# Mutations in a minibinder against the ADAMTS18 TSP type-1 domain

The binder covers a pair of strands and an adjoining arginine-rich helical turn on a TSP type-1 domain of human ADAMTS18 (a disintegrin and metalloproteinase with thrombospondin motifs 18). All structures and effects on binding described here are computed, and none has been measured.

Target sequence: SRLQWVASSWSECSATCGLGVRKREMKCSEKGFQGKLITFPERRCRNIKKPNLDLEETCNRRACP

Starting binder, 84 residues: NQVLRDLVEIMRNFIQQLEEERIPEEERRMMIQSQLEIMRRQLREMIEEEGGGGMSEEAREALVESYIRQFKRRLERRGLINFN

In silico complex, binder last:
């Protein structure tokens, strides 16, 4: 199968200033036209091991006023 | 029917992407043709996974083409392509 797990882009930081958290998710995907990713239902990738990637991380915005 | 539920989800996501990205008509046509070819392969796999192994090859291909026709009709109704 040509399906693979691909991490989405990061969400916006939860904080508008200071320390916050941003998140991303794993998408069940296949490369299509010109390498553009096509998303499939997660069940299609149920037998594919997810890569060991962080789905959440700290983000540090400018200091709060 | 799990195959149909998955197909509906795939179709919905693809159509939303095309409508949001404002892709030029010629590129959109190429994306749709590529998507249809990928979907044919994916549908065969999905049918096999959901217990279609007792189905003749002819019956399976007819079912795949029936699903592809449904996908094509949705694309036409949304004004994204004309297959005529």
């Amino acid at each position: 199968s040509r399906l693979q797990w691909v991490a989405s882009s990061w969400s916006e930081c939860s904080a508008t200033c200071g320390l916050g958290v941003r998140k991303r998710e794993m998408k069940c995907s296949e490369k299509g036209f010109q390498g553009k990713l096509i998303t499939f239902p997660e069940r299609r990738c149920r037998n594919i091991k997810k890569p060991n990637l962080d789905l959440e991380e700290t983000c540090n915005r400018r200091a709060c006023p | 029917n799990q195959v149909l539920r998955d197909l509906v989800e795939i179709m919905r996501n693809f159509i939303q992407q095309l409508e949001e990205e404002r892709i030029p008509e010629e590129e959109r046509r190429m994306m749709i043709q590529s998507q249809l070819e990928i979907m044919r392969r994916q549908l065969r796999e999905m049918i096999e996974e959901e217990g279609g192994g007792g189905m003749s090859e002819e019956a399976r291909e007819a079912l795949v083409e029936s699903y592809i026709r449904q996908f094509k009709r949705r694309l036409e109704r949304r004004g994204l392509i004309n297959f005529n």

Initially, binder helix 1 lies against target Phe40, Pro41 and Arg43 and reaches target Lys36. Helix 2 runs from target Phe33, past target Ile38 and Phe40, to target Arg44 and Arg46. Each design is made from, and compared with, the best design so far, called the reference. Residues not marked as the target's belong to the binder.

## Leu4Ala

Leu4Ala leaves predicted affinity essentially unchanged. Neither side chain at this helix 1 position makes lasting contact with the target, which probably explains the indifference. The starting design remains the reference.

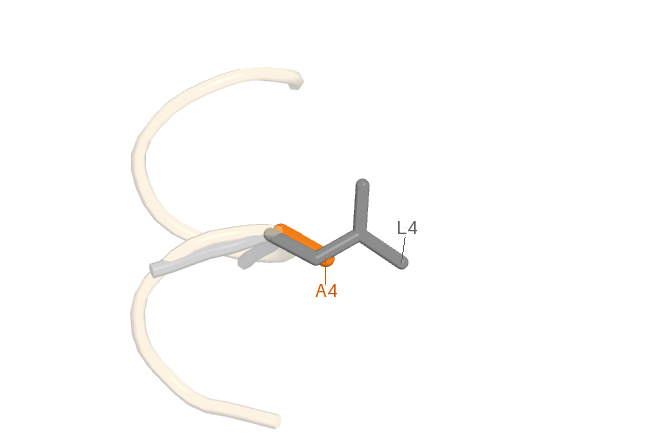
Leu4Ala, with the old side chain gray and the new one orange; target residues, blue in close-ups, are too distant to appear here. Throughout, dashed lines are the polar contacts of just the one model drawn; a bond that most other predictions lack is treated as absent in the text.

## Gln2Glu, Glu9Ile, Ile10Asn and Glu27Gln

With Gln2Glu, Glu9Ile, Ile10Asn and Glu27Gln, the design ranks far worse and is discarded. In the reference, Gln2 touches target Arg43, Glu9 meets target Pro41, and Ile10 covers target Phe40 and Pro41, while Glu27 is peripheral. A polar asparagine may suit that hydrophobic patch poorly, but the mutant cannot be placed reliably and no mutation is isolated.

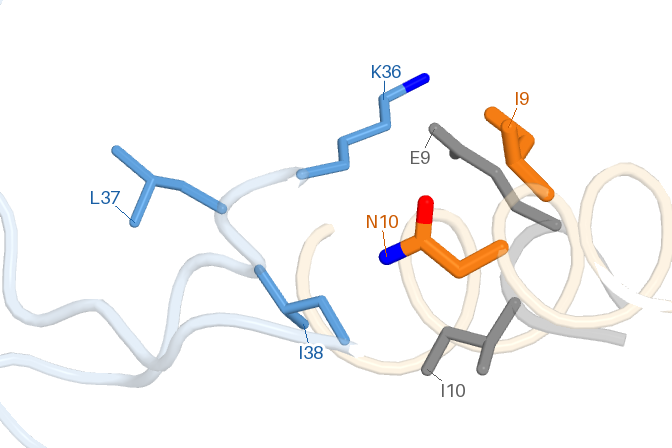
Ile10Asn and Glu9Ile near target Lys36, Leu37 and Ile38, with the old binder superposed on the new pose.

## Gln2Tyr, Ile10Leu, Met30Tyr and Ser34Trp

Gln2Tyr, Ile10Leu, Met30Tyr and Ser34Trp are predicted to diminish binding greatly and are not kept. They reshape the helix 1 contacts with target Phe40, Pro41 and Arg43, and put large rings at two helix 2 positions facing target Phe33. Crowding is plausible, although the modelled arrangement is too uncertain to show it.

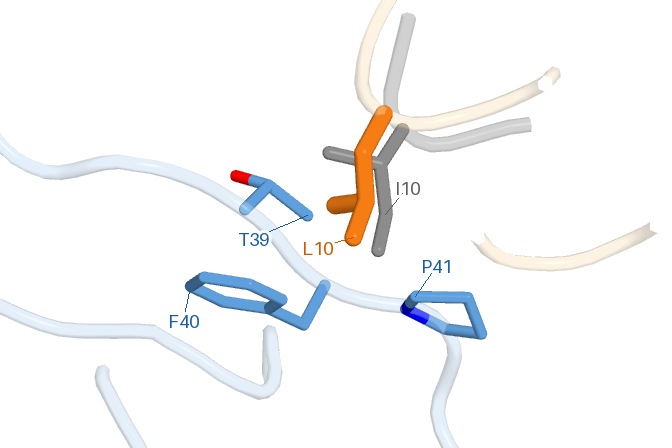
Ile10Leu with target Thr39, Phe40 and Pro41.

## Glu21Ala and Ser34Met

Predicted affinity is lower with Glu21Ala and Ser34Met, so the reference stands. Alanine removes the salt bridge from helix 1 to target Lys36. Met34 keeps the serine's contact with target Phe33 and reaches target Gly32, while Gln35 leaves target Ile38 and Glu49 leaves target Arg46. Either the shortened side chain or a shift along helix 2 could be responsible.

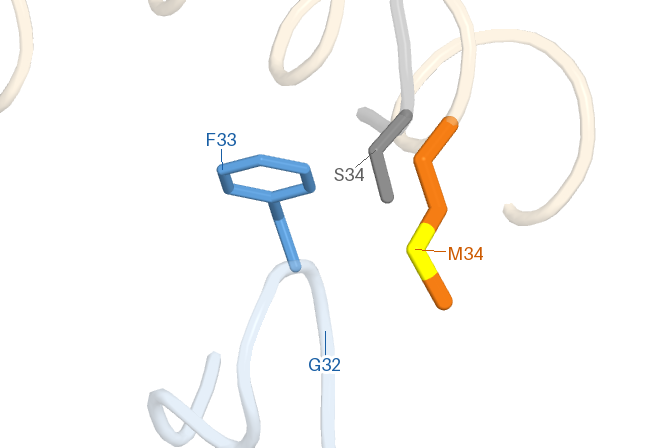
Ser34Met beside target Gly32 and Phe33.

## Gln17Trp, Ser34Val, Arg41Gly and Glu49Trp

Gln17Trp, Ser34Val, Arg41Gly and Glu49Trp make the design far less likely to bind, by the model, and are dropped. The substitutions remove the charges that pair Arg41 with target Glu30 and Glu49 with target Arg44 and Arg46. Glycine may also weaken helix 2. Without a dependable bound structure, the cause stays open.

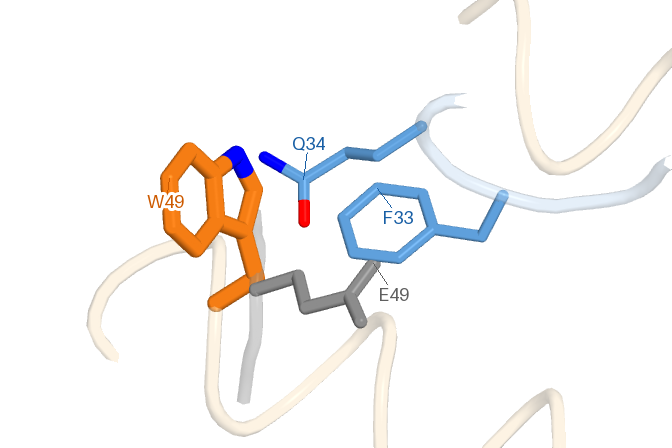
Glu49Trp near target Phe33 and Gln34, with the old binder overlaid on the new pose.

## Glu9Tyr, Ser34Lys, Arg41Tyr and Met46Trp

Together, Glu9Tyr, Ser34Lys, Arg41Tyr and Met46Trp are predicted to destabilize the complex and are rejected. Tyr9 and Trp46 add contact with target Phe40, and Lys34 with target Gly32. However, Tyr41 trades the salt bridge to target Glu30 for a hydrogen bond to the backbone of target Ser1. Target Arg44 loses its polar links to Gln42 and Glu45, though it gains Asp6. The added packing apparently fails to offset this disturbance.

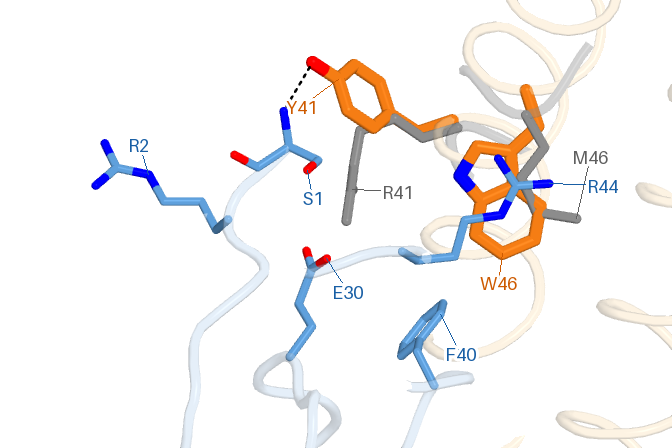
Arg41Tyr and Met46Trp with target Ser1, Arg2, Glu30, Phe40 and Arg44.

## Glu21Phe, Gln42Ser, Glu45Tyr and Glu49Tyr

Combining Glu21Phe, Gln42Ser, Glu45Tyr and Glu49Tyr gives much lower predicted affinity, and the reference is retained. The glutamates that pair with target Lys36, Arg44 and Arg46 become uncharged rings, and serine is probably too short to span target Glu30 and Arg44 as Gln42 does. The mutant's position is uncertain, and these effects cannot be separated.

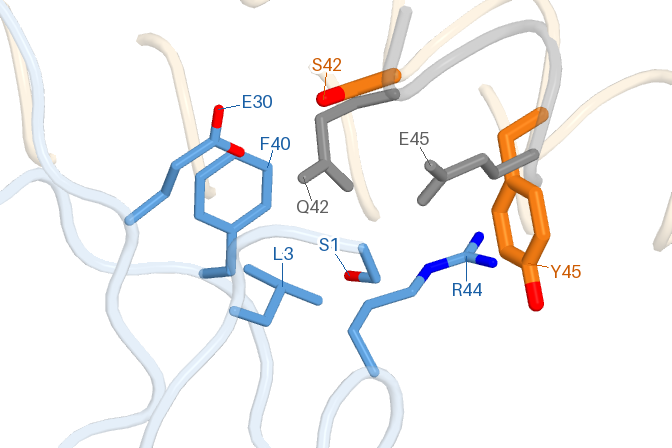
Gln42Ser and Glu45Tyr with target Ser1, Leu3, Glu30, Phe40 and Arg44.

## Ser34Asn and Gln35Glu

The design carrying Ser34Asn and Gln35Glu ranks level with the reference and does not replace it. Asn34 adds a hydrogen bond to the backbone of target Phe33, and Glu35 rests on target Ile38 as the glutamine does. Salt bridges from Glu49 to target Arg46 and from Glu50 to target Arg43 disappear, so gains and losses may cancel.

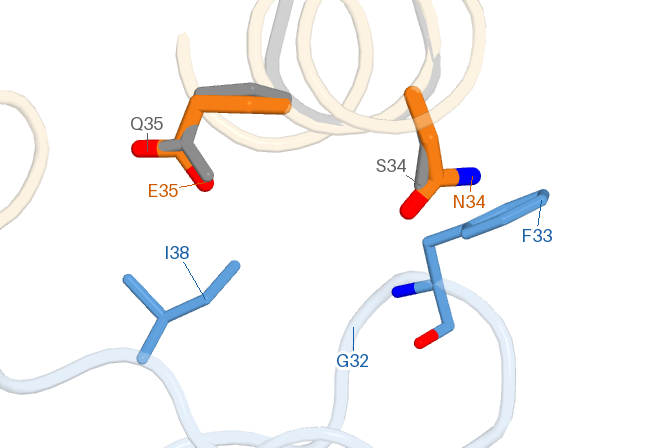
Ser34Asn and Gln35Glu with target Gly32, Phe33 and Ile38.

## Glu21Leu

Glu21Leu has no appreciable effect on predicted binding and is not adopted. The salt bridge with target Lys36 gives way to nonpolar contact with the same lysine. A negative charge therefore seems dispensable here, at least when the replacement still reaches the target.

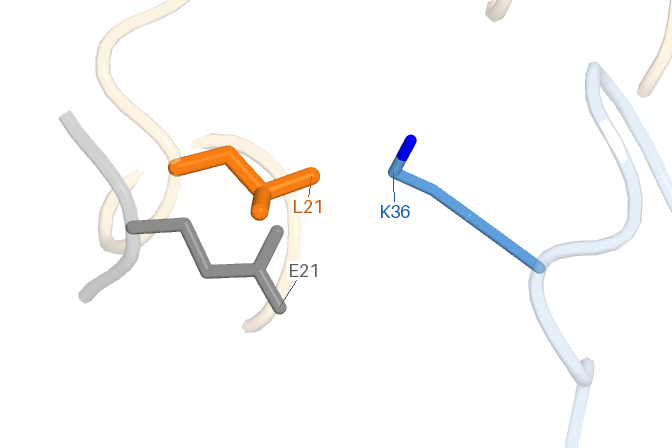
Glu21Leu beside target Lys36.

## Gln2Tyr, Glu9Val, Met30Tyr and Met31Phe

Gln2Tyr, Glu9Val, Met30Tyr and Met31Phe are predicted to destabilize the complex severely and are set aside. Both original methionines lie against target Phe33, and Met31 also meets target Lys36. Rigid rings may fit there less readily, and valine, replacing a contact with target Pro41, is a poor helix former. No trustworthy pose emerges to test either idea.

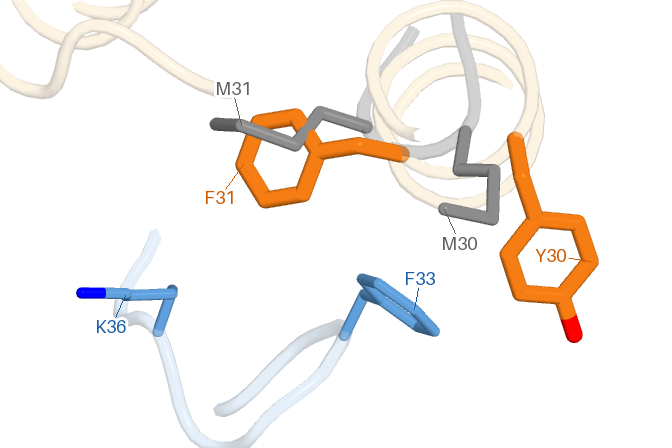
Met31Phe and Met30Tyr with target Phe33 and Lys36.

## Val8Ala and Gln42Asn

With Val8Ala and Gln42Asn, the design ranks slightly better and becomes the reference. Position 8 has no persistent target contact before or after. Asn42 preserves the glutamine's hydrogen bonds to target Glu30 and Arg44 and its contact with target Phe40. A shorter amide may be easier to hold in place, but the contacts do not reveal which mutation helps.

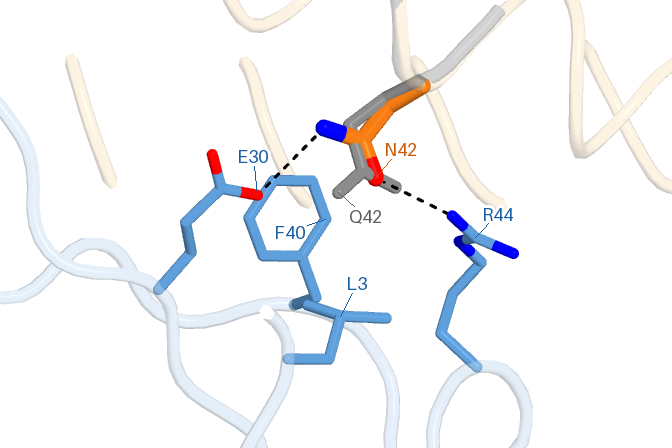
Gln42Asn among target Leu3, Glu30, Phe40 and Arg44.

## Leu4Ala, Ile23Leu, Met39Phe and Arg69Ala

Predicted affinity is higher with Leu4Ala, Ile23Leu, Met39Phe and Arg69Ala, and all four are carried forward. Whereas Met39 touches target Phe40, Phe39 spans target Ile38 and Phe40, a hydrophobic strand surface suited to a broad ring. Ala4, loop residue Leu23 and Ala69 in helix 3 do not engage the target. Phe39 is the likeliest contributor, though it is not tested alone.

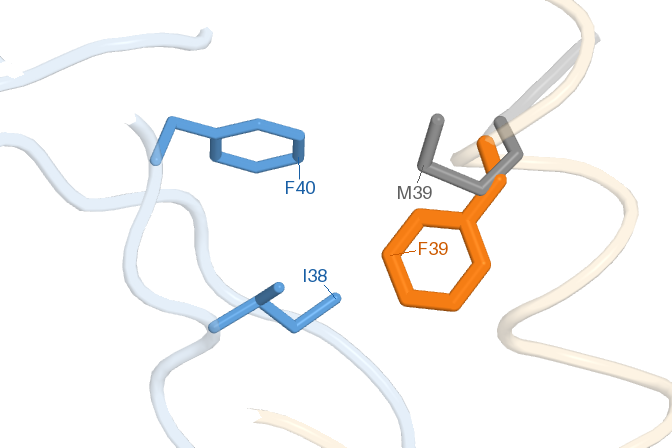
Met39Phe with target Ile38 and Phe40.

## Ser34Tyr

Ser34Tyr is predicted to boost binding slightly and joins the reference. Serine contacts only target Phe33, while tyrosine also covers target Gly32, where the backbone is unshielded by a side chain. Methionine and lysine reach the same residues in poorer designs, and tryptophan also appears in one, but all come with other mutations. The gain may reflect tyrosine's particular fit more than size.

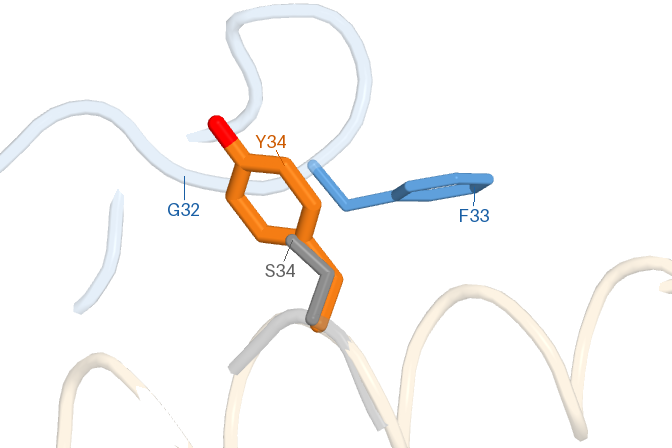
Ser34Tyr beside target Gly32 and Phe33.

## Met30Gln, Leu36Lys, Gly54Asp and Ala59Ile

Met30Gln, Leu36Lys, Gly54Asp and Ala59Ile leave the ranking about where it is and are not retained. Gln30 lies on target Phe33 as methionine does, suggesting that a flexible chain of similar length suffices. The other positions, in helix 2, a loop and helix 3, stay clear of the target.

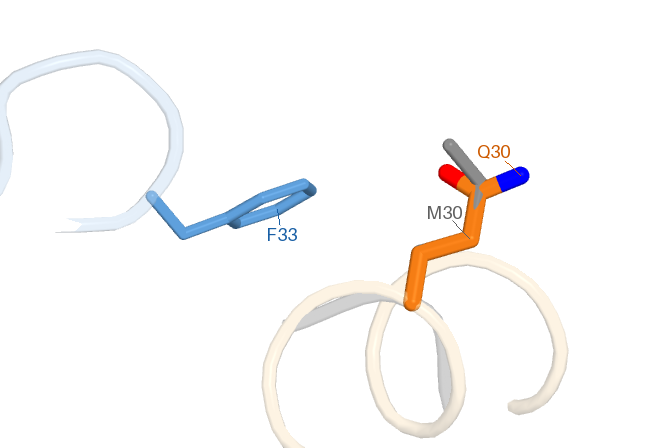
Met30Gln next to target Phe33.

## Gln35Thr

Gln35Thr makes the design slightly more likely to bind, by the model, and is kept. Glutamine sits against target Ile38, whereas threonine only grazes it, and the salt bridge between Glu21 and target Lys36 is lost. These contacts do not explain the improvement.

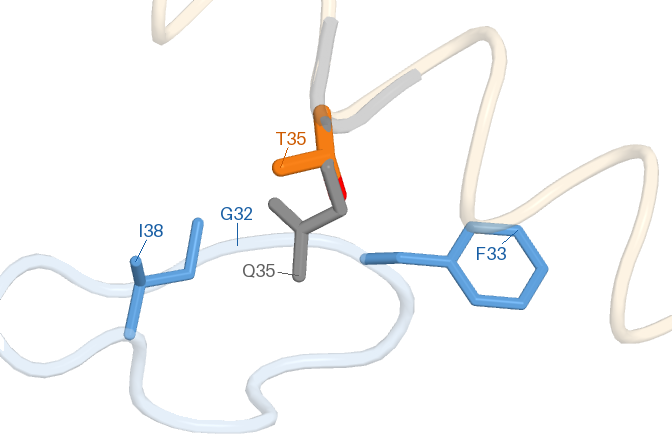
Gln35Thr with target Gly32, Phe33 and Ile38.

## Asp6Tyr

Asp6Tyr is predicted to diminish binding, so aspartate stays. Asp6 touches target Pro41 and forms a salt bridge with target Arg43. Tyrosine gives up that pairing and lies on target Phe40 and Pro41, while Glu9 and Ile10 lose contact with the proline. The cost probably combines a missing charge with displacement of neighbouring helix 1 side chains.

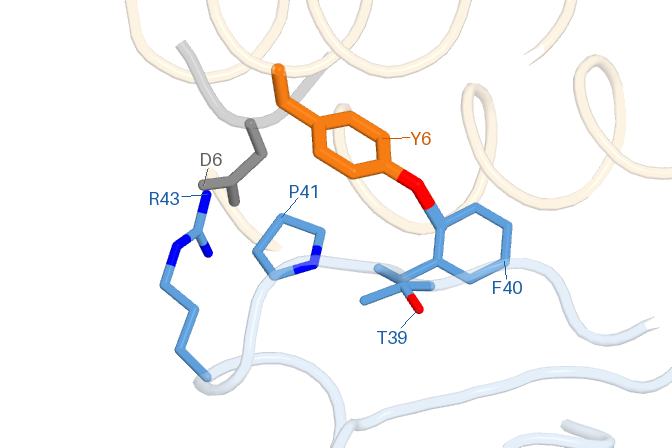
Asp6Tyr with target Thr39, Phe40, Pro41 and Arg43.

## Asn13Ser, Gln17Asp, Glu45Leu and Glu49Trp

Predicted affinity hardly moves with Asn13Ser, Gln17Asp, Glu45Leu and Glu49Trp, and the reference holds. Position 13 still skims target Thr39, but Asp17 loses the hydrogen bond to the backbone of target Leu37. Leu45 and Trp49 merely brush target Arg44, with which both glutamates pair. New salt bridges may compensate, from Asp6 to target Arg44 and from Glu21 and Glu27 to target Lys36.

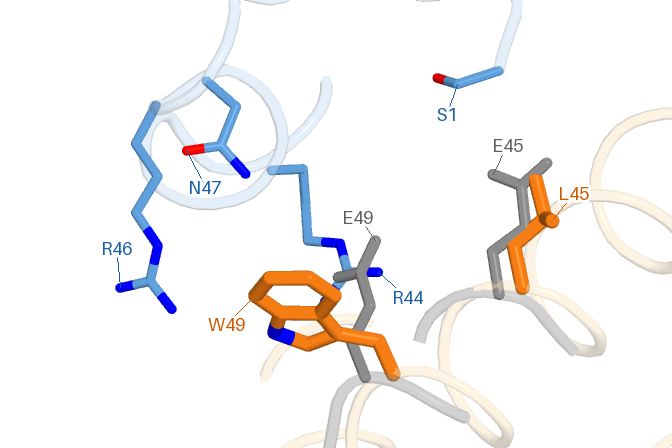
Glu49Trp and Glu45Leu with target Ser1, Arg44, Arg46 and Asn47.

## Gln17Trp

The Gln17Trp design ranks on a par with the reference and is not taken forward. The hydrogen bond to the backbone of target Leu37 is exchanged for packing against target Lys36. Helix 1 loses some contact with target Pro41 and Arg43 while helix 2 gains some elsewhere, apparently an even trade.

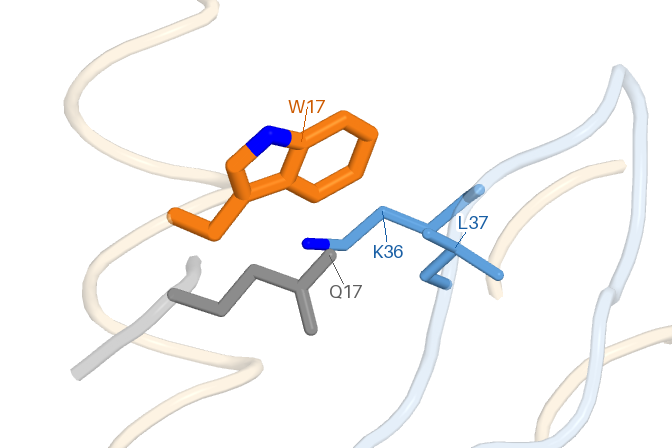
Gln17Trp with target Lys36 and Leu37.

## The final design

Final sequence: NQVARDLAEIMRNFIQQLEEERLPEEERRMMIQYTLEIFRRNLREMIEEEGGGGMSEEAREALVESYIAQFKRRLERRGLINFN

The best design overall carries Leu4Ala, Val8Ala, Ile23Leu, Ser34Tyr, Gln35Thr, Met39Phe, Gln42Asn and Arg69Ala. It ranks far better than the start, and its interface is predicted with moderate confidence.

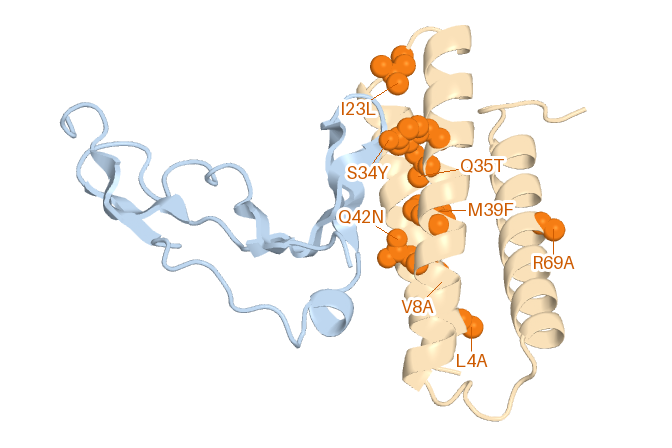
The final complex, with the target pale blue, the binder pale orange and side chains that differ from the start as orange spheres.

## What the target favors in a binder

The predictions favor hydrophobic cover along the target's strands: Met31 and Tyr34 at target Phe33, Phe39 across target Ile38 and Phe40, and Ile10 on target Phe40 and Pro41. Of these, only Tyr34 is supported by a single mutation. Threonine is slightly preferred to glutamine at position 35, for unclear reasons.

Beside this patch, the predictions favor complementary polar groups. The clearest case is the small, acidic Asp6 facing target Arg43. The best design also holds an amide at position 42 between target Glu30 and Arg44, and Arg41 opposite target Glu30. Acidic partners suit target Arg44, although Glu45 and Glu49 appear replaceable when other salt bridges form. Positions 17, 21 and 30 tolerate some variation.

The model disfavors tyrosine at position 6, and every design that replaces Ile10 or Arg41, or removes the amide at position 42, ranks worse, though always alongside other mutations. Introducing several aromatic rings at once also fares consistently poorly. Predicted binding is best served by placing individual rings on the exposed strand surface while preserving the polar contacts beside it.